# Substitutions in a minibinder against a bacterial eL8/eL30/eS12/Gadd45 domain protein

Target sequence: MNEAKIRTLLGLARRARKLAVGASAVEAHLRKQAIYLILLAEDAGANKERKLQNQLTSLQLKCPVIRYANKHDLGEILNHPDVAIIGVLDRHFADGIIMHAHFDGK

Starting binder sequence: MEEIEFYALRLSEKDVSFLIIKKGEDVYLLSDDSVSEITEEEFEEALANSDSSNYGLSLRPISLEEVYEILDESMSNGRELFEEIIR

Predicted starting complex, target first:
């Protein structure tokens, strides 16, 4: 995982208004089928991940989910208090983040 | 005199995903359907993390002619937005 490049992509996606921040925003955009990737903080609890999976199953969606950073770090990137969950609303940003999540840039 | 620079932003290995227009200290991120401002610091960070062999983040300087080629080929709805930026 290339954490620095993912951080850069998230900053640009925020500026482009292509992020859903927090559980309520993510749920709303999932219902509109507008989320291409979900980022979950690594210190988000197991209950939060379980609720997310239940939502995806209920809506019959196959949205990729990646664990990234922690709630504090995501909050700093997004200029928000502690952020546990983010939805990516743009295919291009989602593809870029996924690519760097699987790539070890050392 | 204000200098205008153009960049192609590629977020995957396939196609140009966005255009960046730098007008002095003002930096715009243009998609097919919207324009946003980014800071010079955010632009410099993207440039520093950019690499032509990079998977998912490539920022390449381009000419105005290339801008119109990209707009016509893959971002035609962004043409009016682009022309308002450079006015």
């Amino acid at each position: 995982m290339n954490e620095a490049k993912i951080r850069t992509l998230l900053g640009l996606a925020r500026r482009a208004r292509k992020l859903a921040v927090g559980a309520s925003a993510v749920e709303a955009h999932l219902r509109k089928q507008a989320i291409y990737l979900i980022l979950l903080a690594e210190d988000a609890g197991a209950n939060k991940e379980r609720k997310l999976q239940n939502q995806l199953t209920s809506l019959q969606l196959k949205c990729p989910v990646i664990r990234y950073a922690n709630k504090h770090d995501l909050g700093e990137i997004l200029n928000h208090p502690d952020v546990a969950i983010i939805g990516v609303l743009d295919r291009h940003f989602a593809d870029g983040i996924i690519m760097h999540a699987h790539f070890d840039g050392k | 005199m204000e200098e205008i620079e153009f960049y192609a932003l590629r977020l995957s290995e396939k196609d140009v995903s966005f255009l960046i227009i730098k007008k002095g200290e003002d930096v715009y991120l243009l998609s097919d359907d919207s324009v946003s401002e980014i800071t010079e610091e955010e632009f410099e960070e993207a440039l520093a993390n950019s690499d032509s062999s990079n998977y998912g983040l490539s920022l390449r300087p381009i000419s105005l002619e290339e801008v119109y080629e990209i707009l016509d080929e893959s971002m035609s709805n962004g043409r009016e937005l682009f022309e308002e930026i450079i006015r």

The target is a bacterial ribosomal protein eL8/eL30/eS12/Gadd45 domain-containing protein. The site spans two helical stretches. One carries target Ala4, Lys5, Thr8, Leu9, Leu12, Arg15 and Ala16, with Lys18 in the following loop. The other carries target Arg91, His92, Phe93, Asp95, Gly96, Met99 and His100. The 87-residue binder meets this surface with strands, loops and its first helix.

All structures and outcomes here are computed predictions, not measurements. Each mutant is made from, and compared with, the best design so far, called the template.

## Asn49Leu

Asn49Leu, in the binder's first helix, is predicted to improve binding. The asparagine hydrogen-bonds to target Thr8, whereas the leucine packs against target Ala4 and Lys5. Binder Leu57 also loses its contact with Thr8. Nonpolar packing against an alanine and the hydrocarbon part of a lysine appears to be worth more than the contacts given up. This mutant becomes the template.

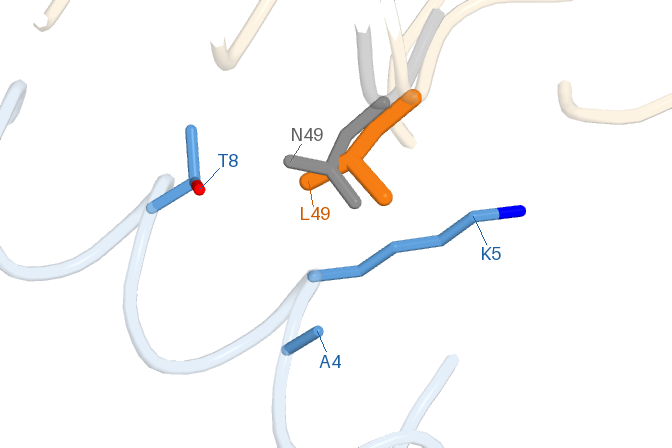
Asn49Leu beside target Ala4, Lys5 and Thr8, with the old side chain in gray, the new one in orange and target residues in blue. Only one of the repeated predictions is pictured each time, with dashes for its possible hydrogen bonds; the text follows the consensus of the predictions, so the two can differ.

## Ser12Thr

The loop substitution Ser12Thr leaves the prediction essentially unchanged. Serine only grazes target His92 and Asp95, while threonine, with its extra methyl group, rests against Asp95. Closer contact with a charged side chain probably buries little useful nonpolar surface. The template keeps Ser12.

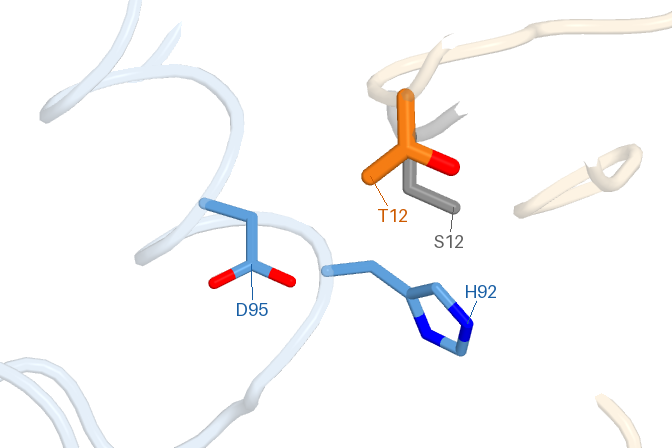
Ser12Thr with target His92 and Asp95.

## Ala46Leu

With Ala46Leu in the first helix, the mutant ranks lower. Alanine lightly touches target Thr8 and Leu12, and leucine packs against both. Binder Glu13 gains contact with target Met99 and binder Lys14 forms a salt bridge with target Asp95, but binder Ser17 loses its hydrogen bond to target His92. The added bulk may change how the binder sits, so that more contacts do not mean a better fit.

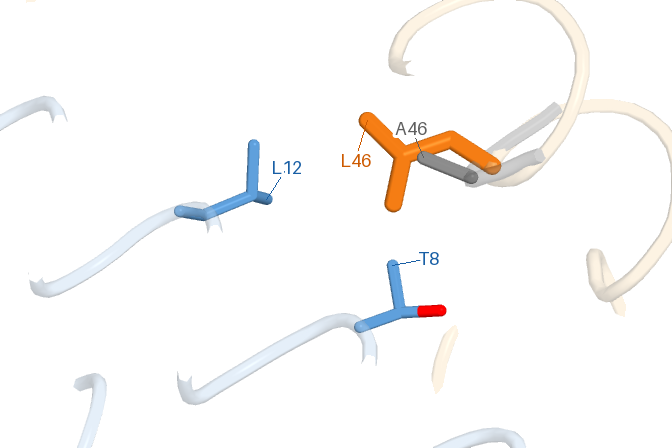
Ala46Leu with target Thr8 and Leu12.

## Leu29Tyr

Leu29Tyr, in the third strand, is a large predicted loss. Leucine just reaches target Leu12, Ala16 and Phe93. Tyrosine presses against target Leu12 and Arg15, and the binder shifts. Binder Leu11, Ser17 and Ile38 lose interactions with target Leu9, His92 and Leu12, respectively. The ring likely needs more room than the original arrangement allows.

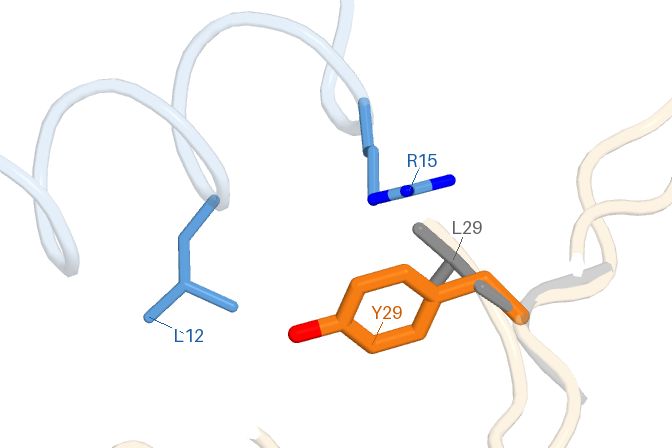
Leu29Tyr with target Leu12 and Arg15, the old binder superimposed on the new pose.

## Gly56Asn

The loop mutant Gly56Asn comes out behind in the prediction. Glycine lies at the edge of contact with target Leu9, Gly96, Met99 and His100, and asparagine packs against His100. That contact does not explain the loss, though the loop may need glycine's small size or backbone freedom.

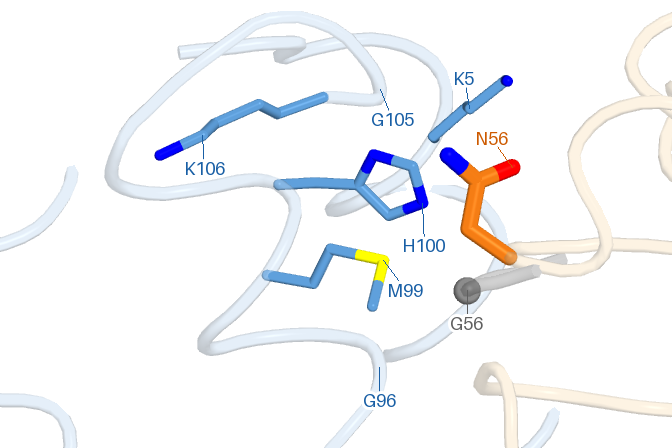
Gly56Asn among target residues including Lys5, Gly96, Met99 and His100.

## Tyr55Lys

Tyr55Lys, in the same loop, is expected to hurt binding. Both side chains only brush target Met99, and binder Leu57 gains a backbone hydrogen bond with target His100. These contacts give no clear cause. A flexible, charged side chain may support the loop less well than an aromatic ring.

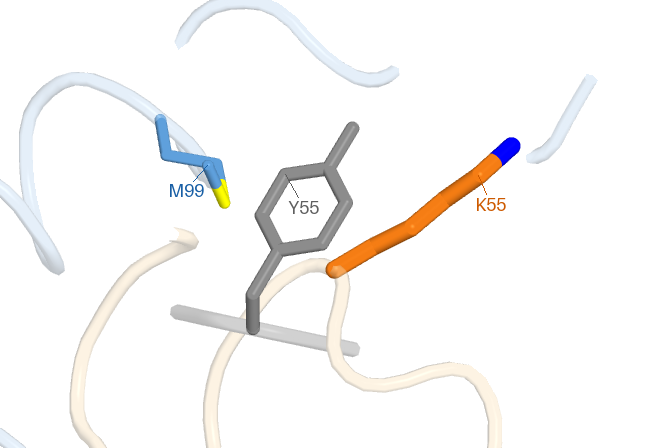
Tyr55Lys with target Met99.

## Leu49Ala

Shortening the helix side chain with Leu49Ala is predicted to impair binding. Alanine contacts target Thr8 but gives up leucine's packing against target Ala4 and Lys5. This supports the idea that reaching those two residues is what makes leucine useful. The template keeps Leu49.

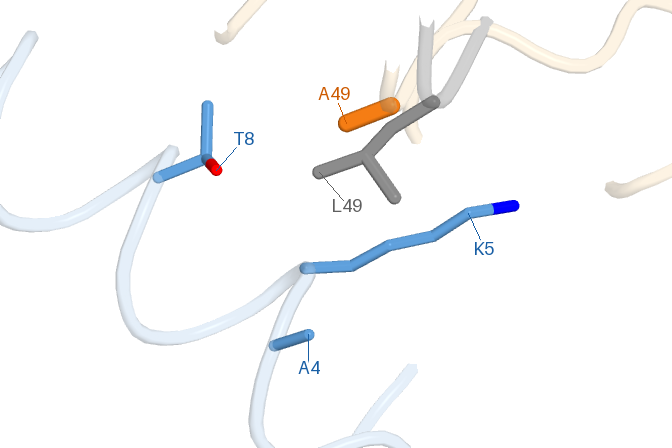
Leu49Ala with target Ala4, Lys5 and Thr8.

## Ser17Glu

Ser17Glu, in the second strand, ranks about level with the template and is not carried forward. Glutamate keeps serine's packing against target His92 but not its hydrogen bond, and binder Leu11 loses contact with target Leu9. The serine hydrogen bond therefore seems dispensable.

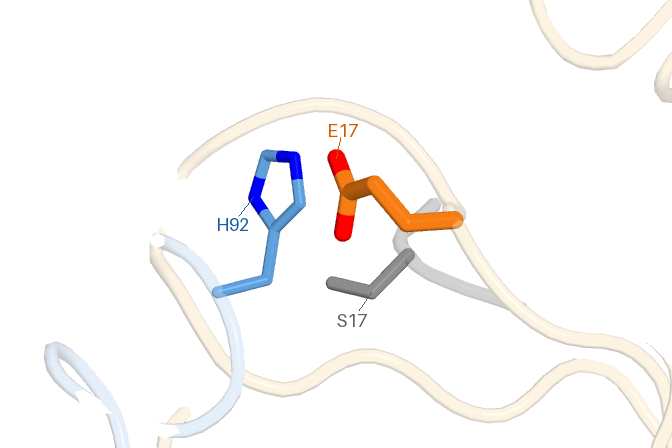
Ser17Glu with target His92.

## Tyr55Leu

The loop substitution Tyr55Leu brings a predicted loss. Tyrosine's faint contact with target Met99 gives way to a backbone hydrogen bond with target His100. Since both a charged and an aliphatic replacement fall behind, the ring may matter in a way the contacts do not reveal.

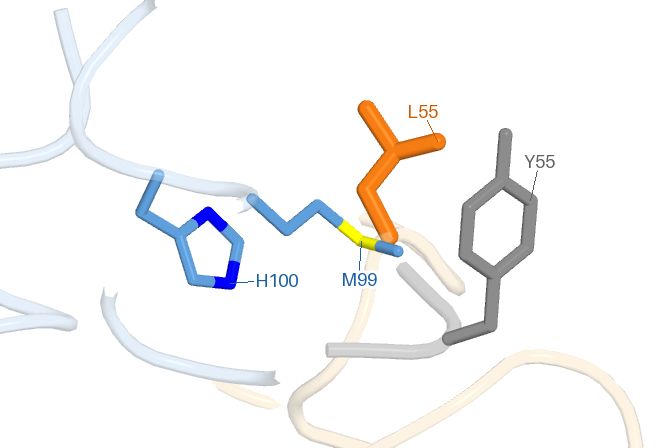
Tyr55Leu with target Met99 and His100.

## Ser17Gly

Removing the strand side chain with Ser17Gly comes out ahead in the prediction. Glycine hardly touches target His92, so serine's packing and hydrogen bond are gone. Instead, binder Asp15 hydrogen-bonds to His92 and forms a salt bridge with target Arg91. The extra room or flexibility plausibly lets the neighboring loop bring its carboxylate to these partners. The template now carries both Leu49 and Gly17.

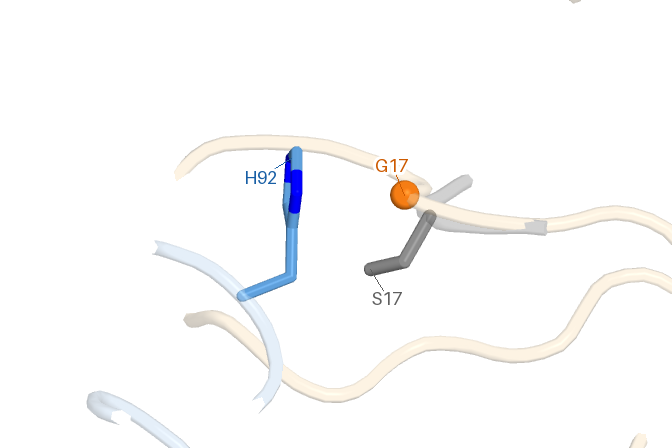
Ser17Gly with target His92.

## Leu11Met

Leu11Met, in the loop before the second strand, is predicted to impair binding severely. Leucine packs against target Leu9, His92 and Phe93, joining the two halves of the site, and its backbone hydrogen-bonds to that of target Gly96. Methionine retains only the Leu9 contact. Binder Val16 gains contact with target His92, but binder Ser12 leaves target Asp95 and binder Asp15 loses both of its polar interactions. The longer, unbranched side chain apparently fails to seat the loop.

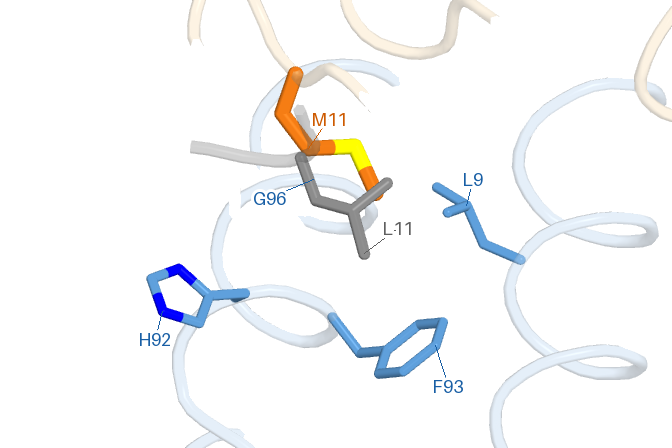
Leu11Met with target Leu9, His92, Phe93 and Gly96.

## Glu42Asp

Glu42Asp, in the first helix, ranks lower. Aspartate preserves the salt bridge with target Arg15 but not glutamate's packing against it. Also lost are binder Asp33's salt bridge with target Lys18, binder Ser36's hydrogen bond to the Arg15 backbone, and binder Tyr55's packing with target Met99. The charge is the same, so glutamate's extra methylene probably supplies needed reach.

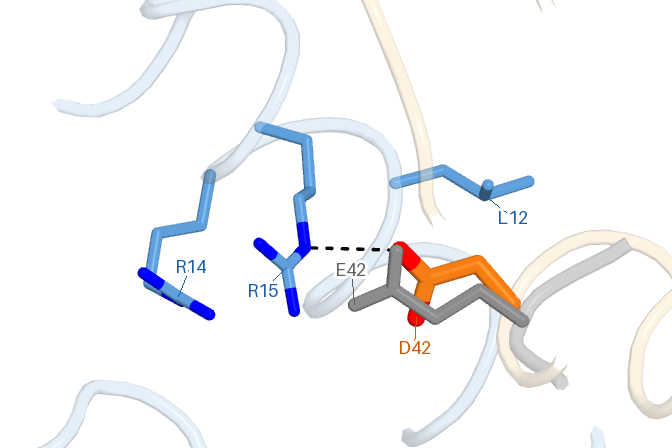
Glu42Asp with target Leu12, Arg14 and Arg15.

## Leu57Met

The prediction puts the loop mutant Leu57Met behind the template. Leucine lies against target Lys5, whereas methionine contacts target Thr8 and Leu9. Why this exchange is unfavorable is unclear, although ordering a more flexible side chain may carry a cost.

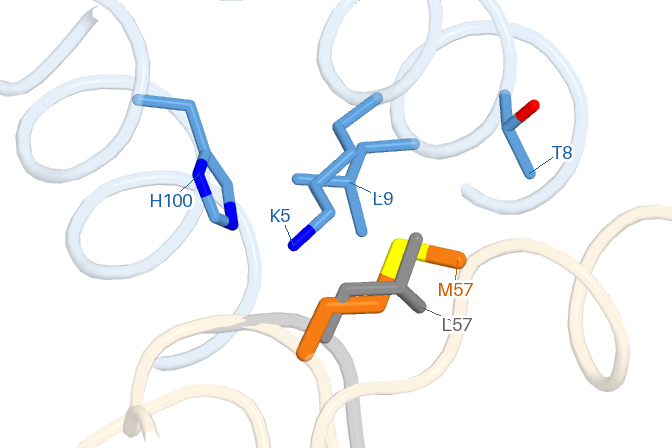
Leu57Met with target Lys5, Thr8, Leu9 and His100.

## Leu11Ile

Leu11Ile swaps the loop leucine for its isomer and ranks far lower. Isoleucine still packs against target Leu9, His92 and Phe93, but the backbone hydrogen bond with target Gly96 disappears. Binder Ser12 and Asp15 again lose their partners, and new contacts from binder Val16 to target His92 and from binder Phe18 to target Ala16 and Lys18 do not compensate. Together with the methionine mutant, this suggests that leucine's particular shape positions the loop backbone, and that hydrophobicity alone is not enough.

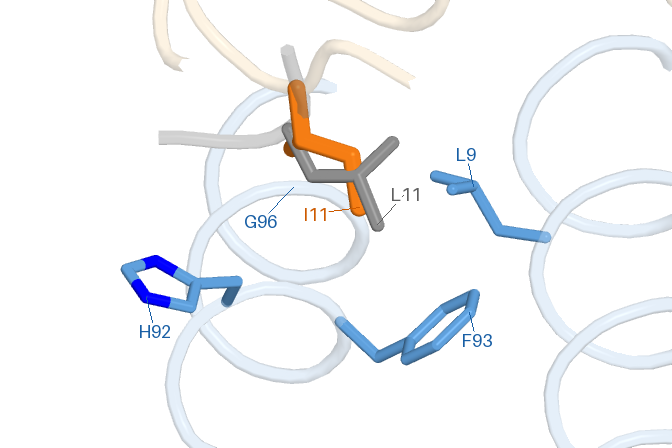
Leu11Ile with target Leu9, His92, Phe93 and Gly96.

## Ile38Ala

In the fourth strand, Ile38Ala is expected to hurt binding greatly. Isoleucine packs against target Leu12 and Arg15. Alanine makes no consistent contact with the target, and the binder docks differently. The larger nonpolar side chain likely anchors this side of the interface.

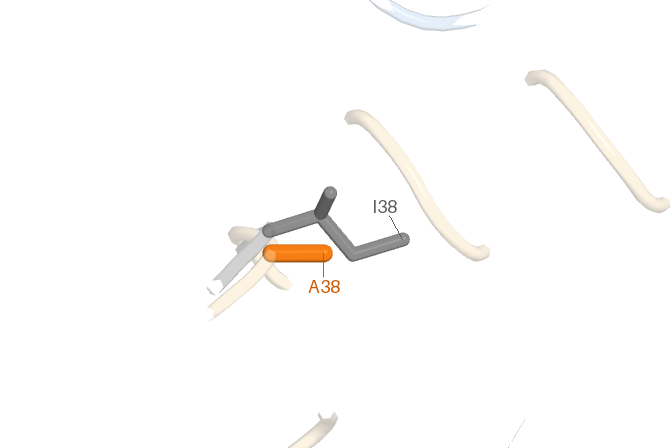
Ile38Ala, the old binder superimposed on the new pose, with no target residue near enough to draw.

## Leu29Asn

Leu29Asn, in the third strand, comes out far behind in the prediction. Leucine only skims target Leu12 and Ala16, yet with asparagine the binder adopts another pose, in which the new side chain meets target Arg15. Both tyrosine and asparagine move the binder, so leucine may serve as a nonpolar filler of suitable size despite its slight direct contact.

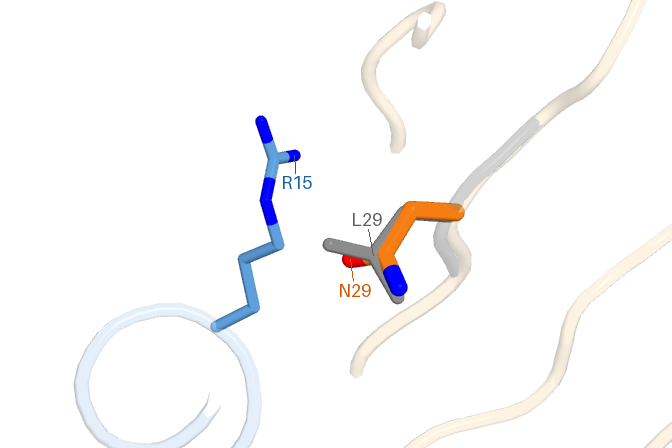
Leu29Asn with target Arg15, the old binder superimposed on the new pose.

## Ala46Gly

Ala46Gly, in the first helix, gives a large predicted loss. Alanine sits just within reach of target Thr8 and Leu12. The glycine mutant cannot be placed reliably on the target, so its contacts offer no explanation. Glycine tends to destabilize helices, and with leucine also ranking lower, this position seems to suit a small helix-forming residue.

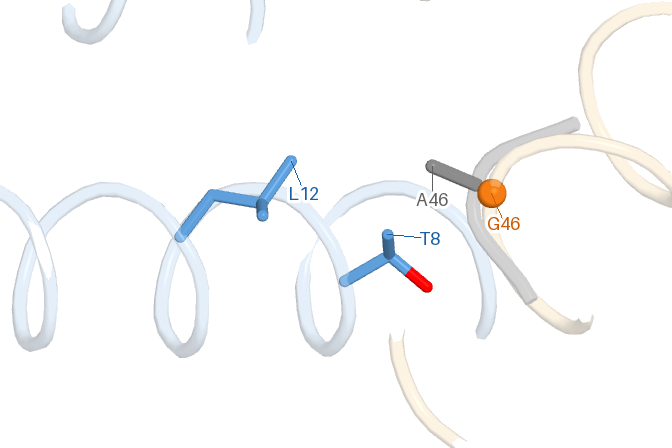
Ala46Gly with target Thr8 and Leu12.

## Leu49Phe

Leu49Phe, in the same helix, makes no clear difference to predicted binding. In this template leucine contacts target Ala4, Lys5 and Thr8. Phenylalanine keeps the first two, while binder Glu45 picks up Thr8. Either large nonpolar side chain appears adequate, and the template retains leucine.

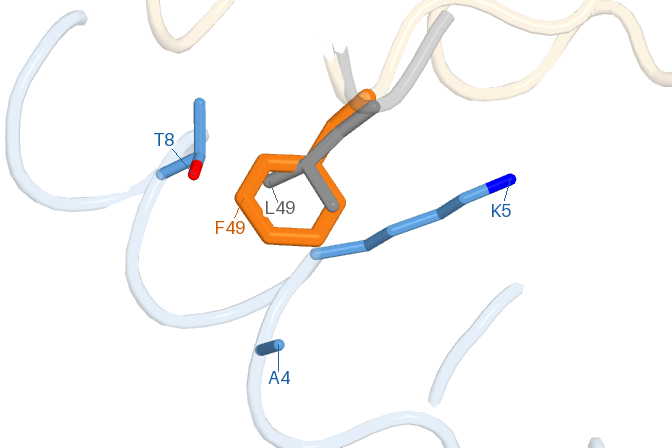
Leu49Phe with target Ala4, Lys5 and Thr8.

## Ile38Gln

The fourth-strand mutant Ile38Gln ranks far lower. Glutamine stays against target Arg15 but loses target Leu12. Across the interface, binder Leu11 loses its backbone hydrogen bond with target Gly96, binder Ser12 its packing with target Asp95, and binder Asp15 its salt bridge with target Arg91. Binder Leu9, Val16 and Phe18 gain contacts with target Phe93, His92 and Ala16, respectively, without offsetting these losses. As with alanine, the likely cause is the missing nonpolar cover over target Leu12.

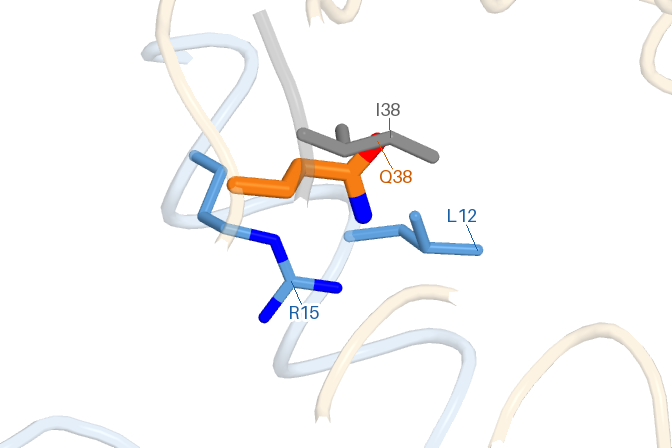
Ile38Gln with target Leu12 and Arg15.

## The final design

The best design carries Asn49Leu and Ser17Gly. It ranks far higher than the starting binder, and its interface is predicted with confidence.

Final binder sequence: MEEIEFYALRLSEKDVGFLIIKKGEDVYLLSDDSVSEITEEEFEEALALSDSSNYGLSLRPISLEEVYEILDESMSNGRELFEEIIR

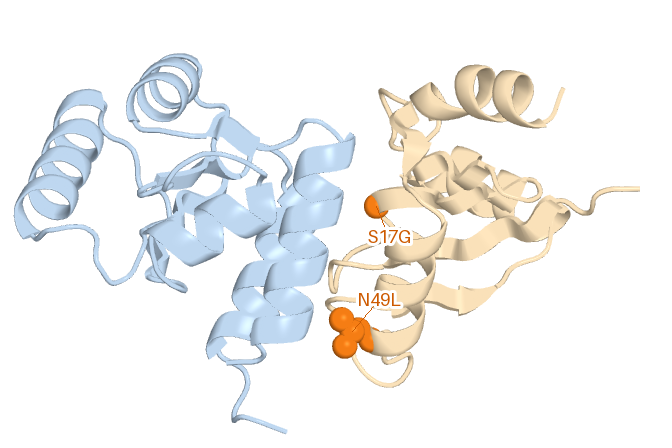
The whole final complex, with the target in pale blue, the binder in pale orange and the side chains that differ from the start as orange spheres.

## What this target wants from a binder

The predictions favor two nonpolar anchors. Binder Leu11 covers target Leu9, His92 and Phe93 while its backbone pairs with target Gly96, and binder Ile38 covers target Leu12 and Arg15. Binder Leu29 and Ala46 make little direct contact, but both are preferred over the larger and smaller residues tried.

Around this core, the predictions favor a large nonpolar side chain at binder position 49, leucine or phenylalanine, to reach target Ala4 and Lys5. They favor glycine at binder position 17, which appears to let binder Asp15 engage target Arg91 and His92, and glutamate at position 42, long enough both to pair with target Arg15 and to pack along it. Binder Tyr55, Gly56 and Leu57 outrank each replacement tried, while position 12 accepts serine or threonine.

The changes to avoid most, by these predictions, are reshaping Leu11, even conservatively, shrinking Ile38 or making it polar, putting a bulky or polar residue at position 29, and placing glycine at position 46. Added contacts alone are a poor guide, since several mutants gain them and still rank lower.